The target is the ascorbate-specific PTS system EIIB component from the Terrabacteria group.

Target sequence: MKQIKPKLKVLTVCGVGMGSSLILKMTVEDALREAKIDAIVEHSDLSSVKSMSPDIIVAQSMHATEVVGYAPVVISITNFLDKEFVKQEALRLLKEQGWISD

Starting nanobody (VHH), numbered sequentially along the chain: QVQLQESGGGLVQPGGSLRLSCAASGSISNIDFTGWYRQAPGKQRELVAAILRDGGEHYADSVKGRFTISRDNAKNTVYLQMNSLKPEDTAVYYCTAVSDDGKKQYWGQGTQVTVSS

Here is the predicted structure of the unmutated complex.
């Protein structure tokens, strides 16, 4: 795997609170590390996400449609601890975006 | 000002069950999630279960279907029911909680779970 856009900016977003976004951040960090994707992951509340200009948003599924258009890549998640789902979706979507290649 | 106290760990045979408790005290009104980490010697910590303020339950694949997190708001206590225990579940289990602004994270002192014949 070759990464074409380095230092991807990833935000995790949960409508419940910043603590929940932190949990999602930890899962996403682990998934991206396992996928060997060079990224910086931060947690954020829903109201701040647009101003931060992220490359990737990982959002709780009930909020995923609210953040469409705030980043080129949006990953919708229901189980915040599903590291493998995040890994597979990141690999698929980043390849579609042209930011990683086989 | 949040204190977390775990209890319920112990020695159990494979296939057995344990129920962990995490009692919270102090300024708990602003906690938006409570969860359980585990760490075995020489291994990375693993967040295995979490329950959010809205009641949403989340599980790692390694424990899904065997562990159940629950909350008793009247007692300010979160439980982890662990069924069908395996030797791989042997670890120190820590209760953790995070404030709704994400700036304060609290930890218990841990409780040992050992699954061995």
């Amino acid at each position: 795997m070759k990464q074409i856009k380095p230092k991807l900016k990833v935000l995790t977003v949960c409508g419940v609170g910043m603590g929940s976004s932190l949990i999602l951040k930890m899962t996403v960090e682990d998934a991206l590390r396992e996928a060997k994707i060079d990224a910086i992951v931060e947690h954020s509340d829903l109201s701040s996400v647009k101003s931060m200009s992220p490359d990737i948003i990982v959002a709780q599924s009930m909020h995923a449609t609210e953040v469409v258009g705030y980043a080129p890549v949006v990953i919708s998640i229901t189980n915040f601890l599903d590291k493998e789902f995040v890994k597979q979706e990141a690999l698929r979507l980043l390849k579609e975006q042209g930011w990683i290649s086989d | 000002q949040v204190q977390l106290q775990e209890s319920g760990g112990g020695l159990v045979q494979p296939g057995g069950s344990l129920r962990l408790s995490c009692a919270a005290s102090g300024s708990i009104s602003n906690i938006d999630f409570t969860g359980w980490y585990r760490q075995a010697p020489g291994k990375q910590r693993e967040l295995v279960a979490a329950i959010l303020r809205d009641g949403g339950e989340h599980y790692a694949d390694s424990v899904k279907g065997r562990f159940t997190i629950s909350r008793d708001n009247a007692k300010n206590t979160v439980y982890l029911q662990m069924n069908s225990l395996k030797p791989e579940d042997t670890a120190v289990y820590y209760c953790t909680a995070v404030s709704d602004d994400g700036k304060k994270q609290y930890w218990g002192q841990g409780t040992q779970v050992t699954v061995s014949s």

All structures and binding effects described here are computed predictions, not experimental findings.

The first variant carries G102→E in the binder's CDR3, where the glycine only grazes target residues M18, G19, L22 and H43. When this replacement is introduced, predicted binding declines sharply. The variant cannot be placed on the target with confidence, so no contacts explain the loss; added bulk, charge or reduced backbone freedom could each contribute. The starting design remains the template, the best design so far and the basis for the next variant.

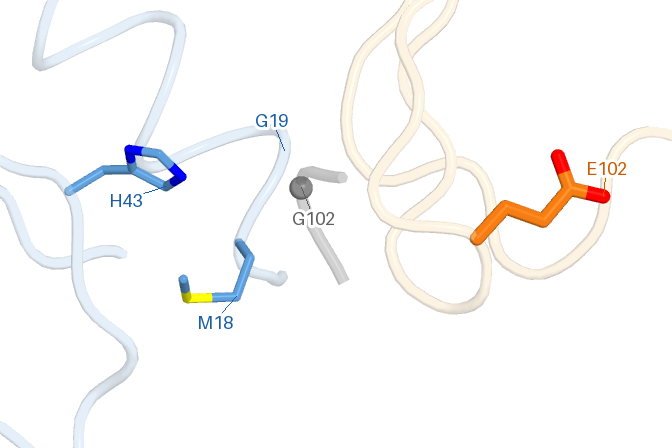
G102→E laid onto the template's pose, with the old residue in gray, the new side chain in orange and target residues M18, G19 and H43 in blue. Each close-up shows one of several predicted models, with close polar atoms joined by dashes; the text follows the consensus of the predictions, so the two can differ.

G102→Y puts an uncharged aromatic ring at the same lightly contacting position. Against the template, it is predicted to leave the nanobody a poorer binder. Again no reliable pose emerges. Since tyrosine is neutral, negative charge is unlikely to be the whole problem here, and G102 stays.

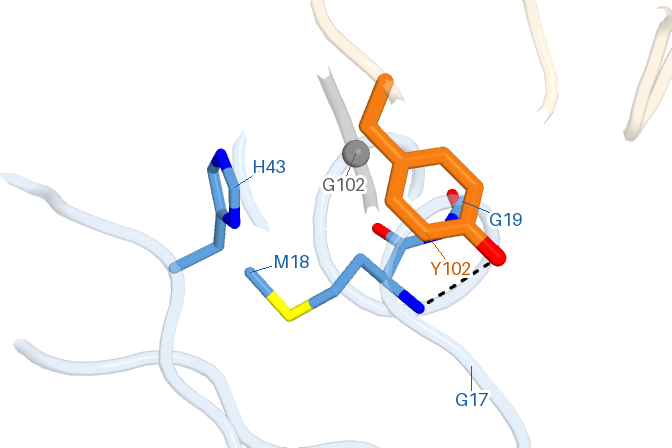
G102→Y with target residues G17, M18, G19 and H43.

Y59→K replaces a CDR2 tyrosine whose backbone hydrogen-bonds to target N79. Applied to the template, it yields a looser binder in the prediction and is dropped. The variant's position on the target is uncertain. Lysine has the same backbone groups to offer, which suggests that the tyrosine side chain has a role of its own.

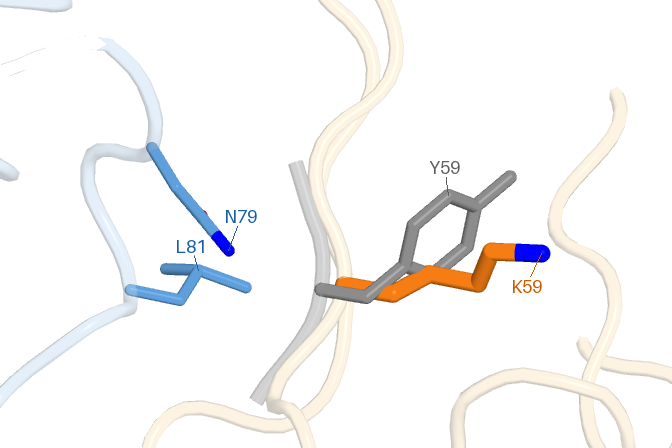
Y59→K with target residues N79 and L81.

Next door in CDR2, H58 hydrogen-bonds to the backbone of target F80 and rests against F80 and L81. The binder is modified through H58→W, and its predicted affinity falls. No dependable arrangement of the complex is found. Tryptophan's fused rings may be too large to sit against this target loop, and the template is unchanged.

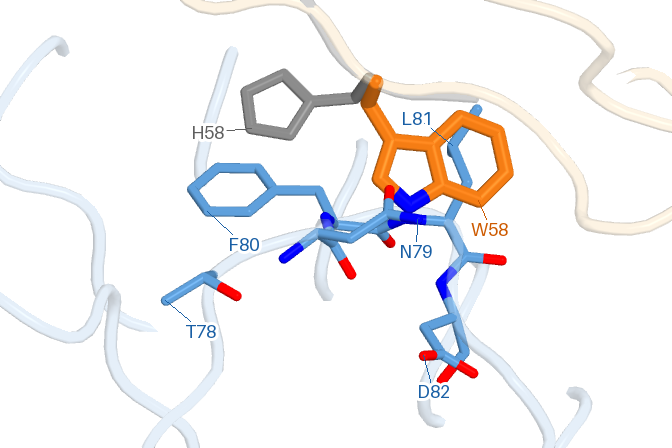
H58→W laid onto the template's pose, beside target residues T78 to D82.

The next variant pairs D32→Q in CDR1 with H58→F in CDR2. D32 hydrogen-bonds to the backbone of target G19 and S20, while H58 engages target F80 and L81. The double change is predicted to help binding, and this variant becomes the template.

Both positions trade hydrogen bonds for packing: Q32 lies against target G19 and L22, and F58 against target S20, I23, F80 and L81. The pose shifts, so that binder F33 reaches target M26, binder Y37 hydrogen-bonds to target D30 and binder Q44 meets target E34, while binder L52 leaves target F80. A nonpolar single ring and the removal of a charge plausibly suit this largely hydrophobic surface, but neither replacement can be credited alone.

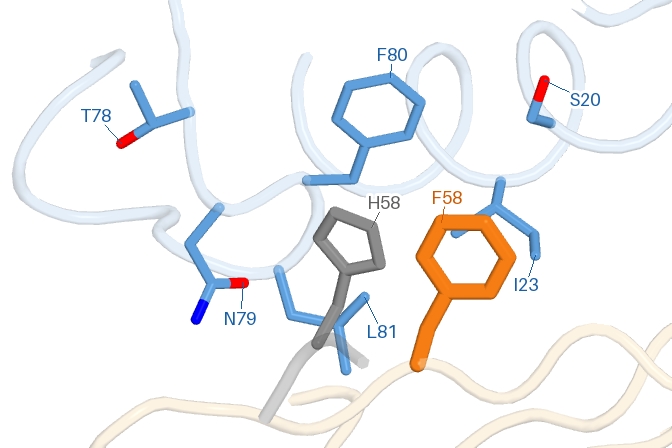
H58→F with target residues S20, I23, T78, N79, F80 and L81.

In the new template, CDR2 residue L52 sits against target G19 and I23. The replacement L52→M is made, and the expected outcome for binding is a decline. Methionine touches the same residues, and binder R45 even gains a salt bridge to target D30, so the contacts do not explain the result. Branched leucine may fit more snugly than flexible methionine, and it is retained.

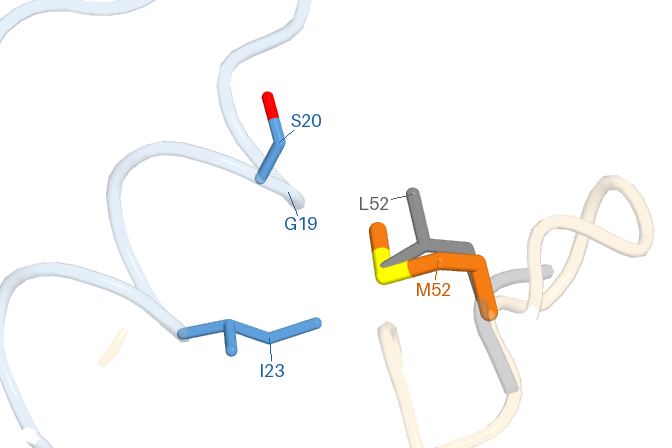
L52→M with target residues G19, S20 and I23.

F33→L alters the CDR1 residue that lies against L22, I23 and M26 on the target's helix. When it is introduced into the template, modelled binding improves, and L33 is carried forward. Leucine keeps those partners, while binder A50 gains contact with target I23, binder V98 meets target L22, and binder R45 forms its salt bridge to target D30. A smaller hydrophobic side chain may let its neighbours settle closer to the helix. The salt bridge is no guarantee of a gain, since it also appears with L52→M.

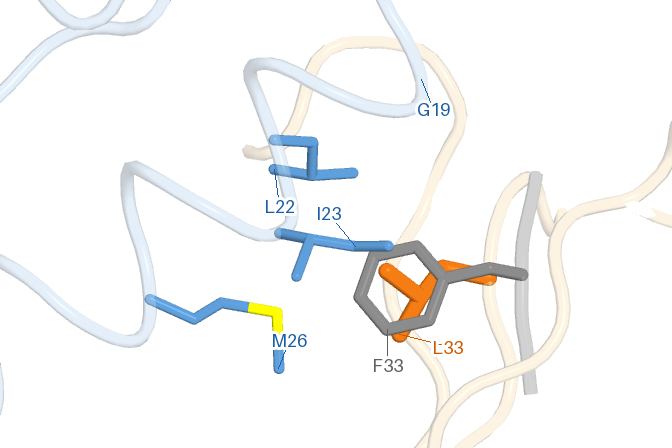
F33→L with target residues G19, L22, I23 and M26.

Y59→E puts an acid at the CDR2 position whose backbone bonds to target N79. Compared with the template, the variant is predicted to be a poorer binder and is set aside. E59 lacks the hydrogen bond and only brushes target L81. The tyrosine ring may help hold this stretch of the binder in shape.

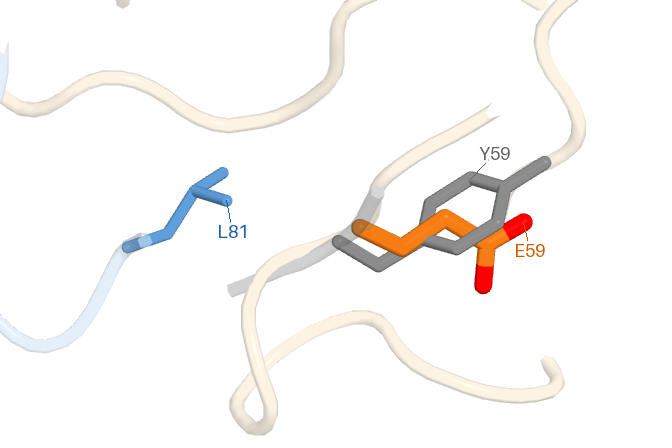
Y59→E with target residue L81.

G102→R places a long, positive side chain where the CDR3 glycine now skims target L22 and K25. Applied to the template, it yields what is expected to be a looser binder. Arginine does reach the target, lying against L22 and H43 and hydrogen-bonding to H43, but binder A50 loses target I23. Accommodating it may disturb packing elsewhere, and the template keeps its glycine.

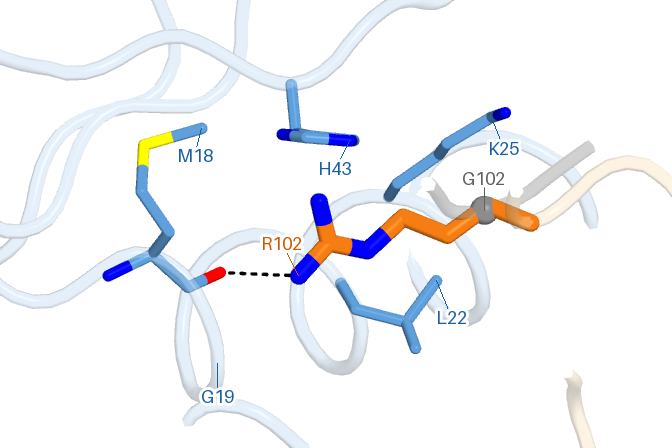
G102→R with target residues M18, G19, L22, K25 and H43.

The same glycine, at the fringe of target L22 and K25, is next given a neutral polar side chain through G102→Q. Computed affinity falls, and the replacement is not kept. Glutamine rests against target L22, but that contact apparently does not repay the loss of glycine's small size or backbone freedom.

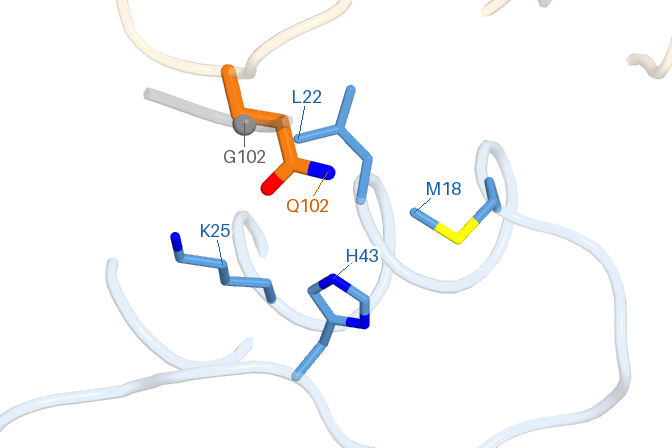
G102→Q with target residues M18, L22, K25 and H43.

Y59→H offers a smaller, more polar ring in place of the tyrosine that bonds through its backbone to target N79. The change hurts predicted binding, so Y59 stays. Histidine makes only glancing contact with target N79 and L81, without the hydrogen bond, although binder F58 regains a contact with target L81. An aromatic ring as such seems insufficient to stand in for tyrosine.

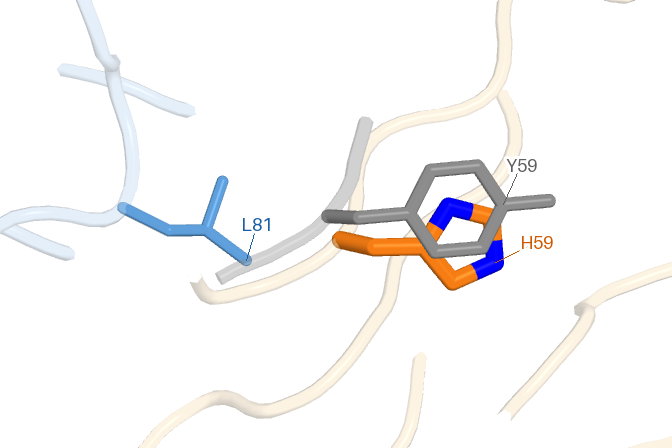
Y59→H with target residue L81.

Binder L33 lies against target L22, I23 and M26. It is shortened by L33→V, and the predicted outcome for binding is an improvement, making this variant the template. Valine has the same partners, so the contacts alone do not account for the gain. The progression from phenylalanine through leucine to valine suggests that a compact hydrophobic side chain fits this face of the helix best.

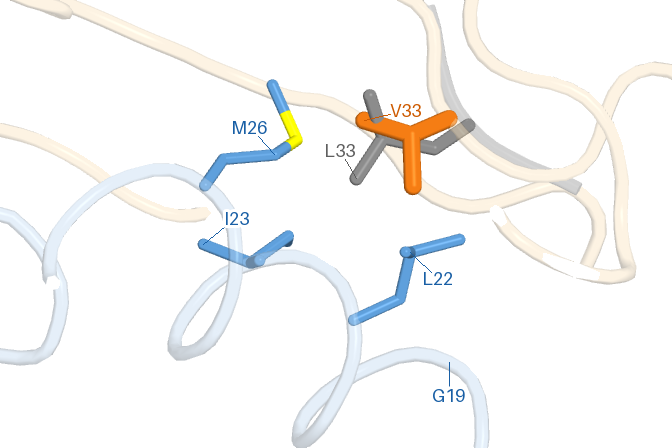
L33→V with target residues G19, L22, I23 and M26.

Y59→K is now tried on this template, where the tyrosine's backbone still bonds to target N79. When lysine is introduced, modelled binding declines, and the variant is discarded. K59 preserves the hydrogen bond, so losing that bond cannot be the general explanation at this position. A structural role for the tyrosine side chain fits better, though it remains an inference.

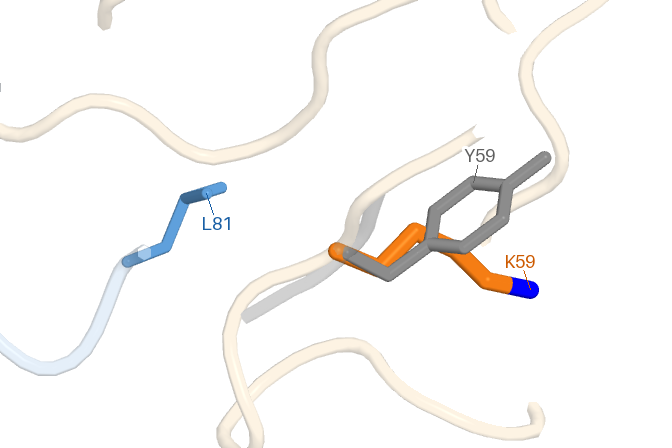
Y59→K with target residue L81.

D100→P and G102→A are made together in CDR3. D100 lightly touches target L22 and H43, and G102 grazes those residues and target K25. Against the template, the pair is predicted to leave a much poorer binder, and neither is kept.

P100 meets target M18, while A102 has no consistent partner. Binder F58 picks up target L81, but binder Q32 loses target G19 and L22, and binder V33 loses target M26. A stiffer CDR3 may ease CDR1 away from the helix, although the effects of the two replacements cannot be separated.

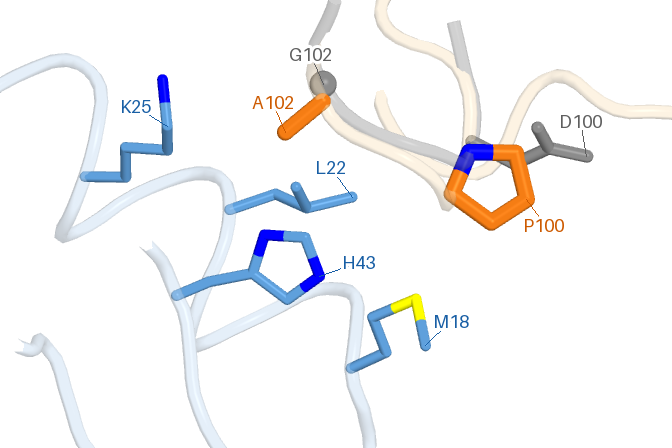
D100→P and G102→A with target residues M18, L22, K25 and H43.

Another variant combines Y59→V, at the backbone link to target N79, with G102→Y, at the edge of target L22, K25 and H43. Applied to the template, these yield a far looser binder in the prediction, and both are dropped. There is no trustworthy pose to inspect. G102→Y is unfavorable alone in the starting design and probably contributes, but the share due to Y59→V is unknown.

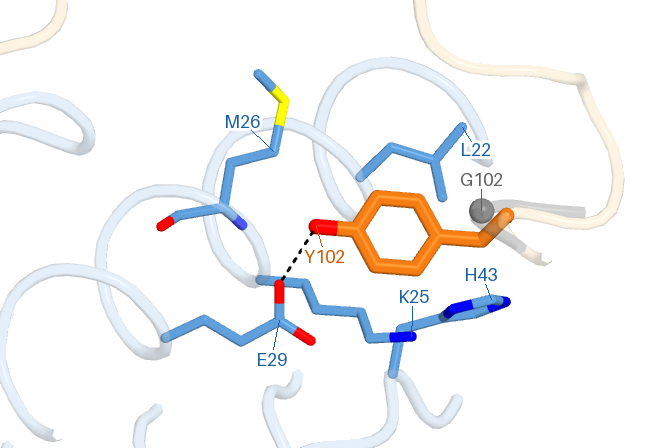
G102→Y with target residues L22, K25, M26, E29 and H43.

In CDR3, V98 nestles against target L22 and M26. The binder is modified through V98→W, and its computed affinity falls steeply. Tryptophan keeps contact with target M26 but loses L22, despite its much larger surface. The space beside the helix probably suits a small branched residue better than a broad, rigid ring, and V98 remains.

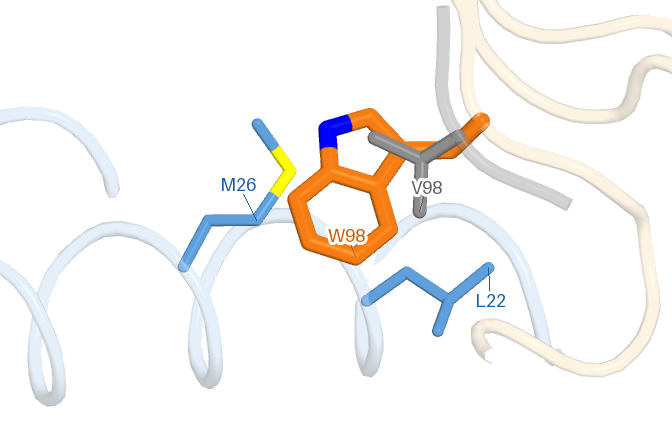
V98→W with target residues L22 and M26.

G102→E is tested on the current template, whose glycine lightly contacts target L22, K25 and H43. The change is predicted to hurt binding severely and is not adopted. As in the starting design, the complex cannot be modelled with confidence. The nearby positive charge of target K25 brings no evident rescue, consistent with a position that depends on glycine's size or flexibility.

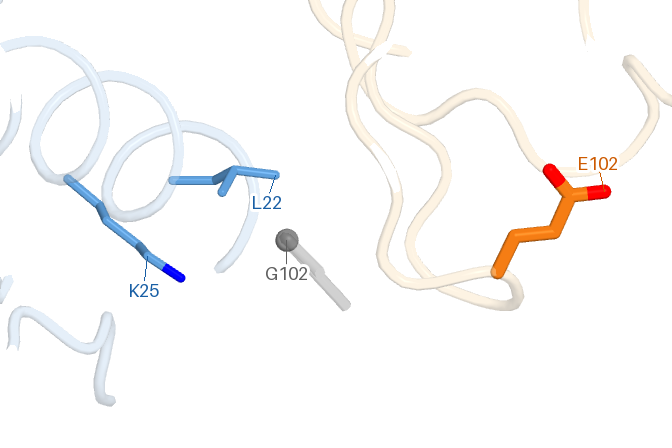
G102→E laid onto the template's pose, beside target residues L22 and K25.

The best design overall carries D32→Q, F33→V (by way of leucine) and H58→F. It is predicted to bind far better than the starting nanobody, and its interface is modelled with confidence.

Final sequence: QVQLQESGGGLVQPGGSLRLSCAASGSISNIQVTGWYRQAPGKQRELVAAILRDGGEFYADSVKGRFTISRDNAKNTVYLQMNSLKPEDTAVYYCTAVSDDGKKQYWGQGTQVTVSS

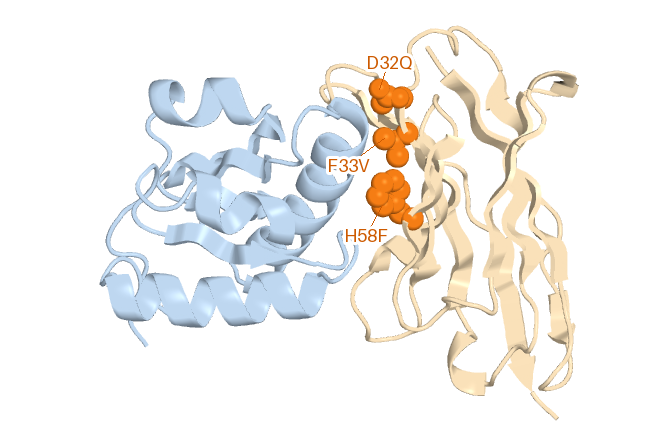
The whole final complex, with the target in pale blue, the binder in pale orange and the side chains that differ from the start as orange spheres.

The predictions favor a binder that covers the target's helical face at G19, L22, I23 and M26 with modestly sized, mostly hydrophobic side chains. Binder position 33 does best with valine among the residues tried, V98 is preferred to tryptophan and L52 to methionine, and A50 adds contact with target I23. Glutamine at binder position 32 and phenylalanine at 58 are favored as a pair, with F58 spanning the target's helix and its loop residue F80.

The binder's framework also carries much of the modelled interface, although no variant tests it. Binder Y37 lies against target M26 and hydrogen-bonds to target D30, and binder Q44 meets target E34. Binder R45 forms a salt bridge with target D30 and a backbone hydrogen bond to target K83. Along the target's loop, binder L47 and A60 cover L81, while binder D61 and the backbone of CDR2 residue Y59 bond to N79. Like charges remain close between binder R45 and target R33, and between binder D61 and target D82, at unknown cost.

The predictions also favor keeping tyrosine at binder position 59 and glycine at 102, where every variant tried fares worse even though the original residues make little direct contact. They argue against tryptophan at 58 or 98, against stiffening CDR3 with the proline and alanine pair, and against adding bulk simply to reach more of the target.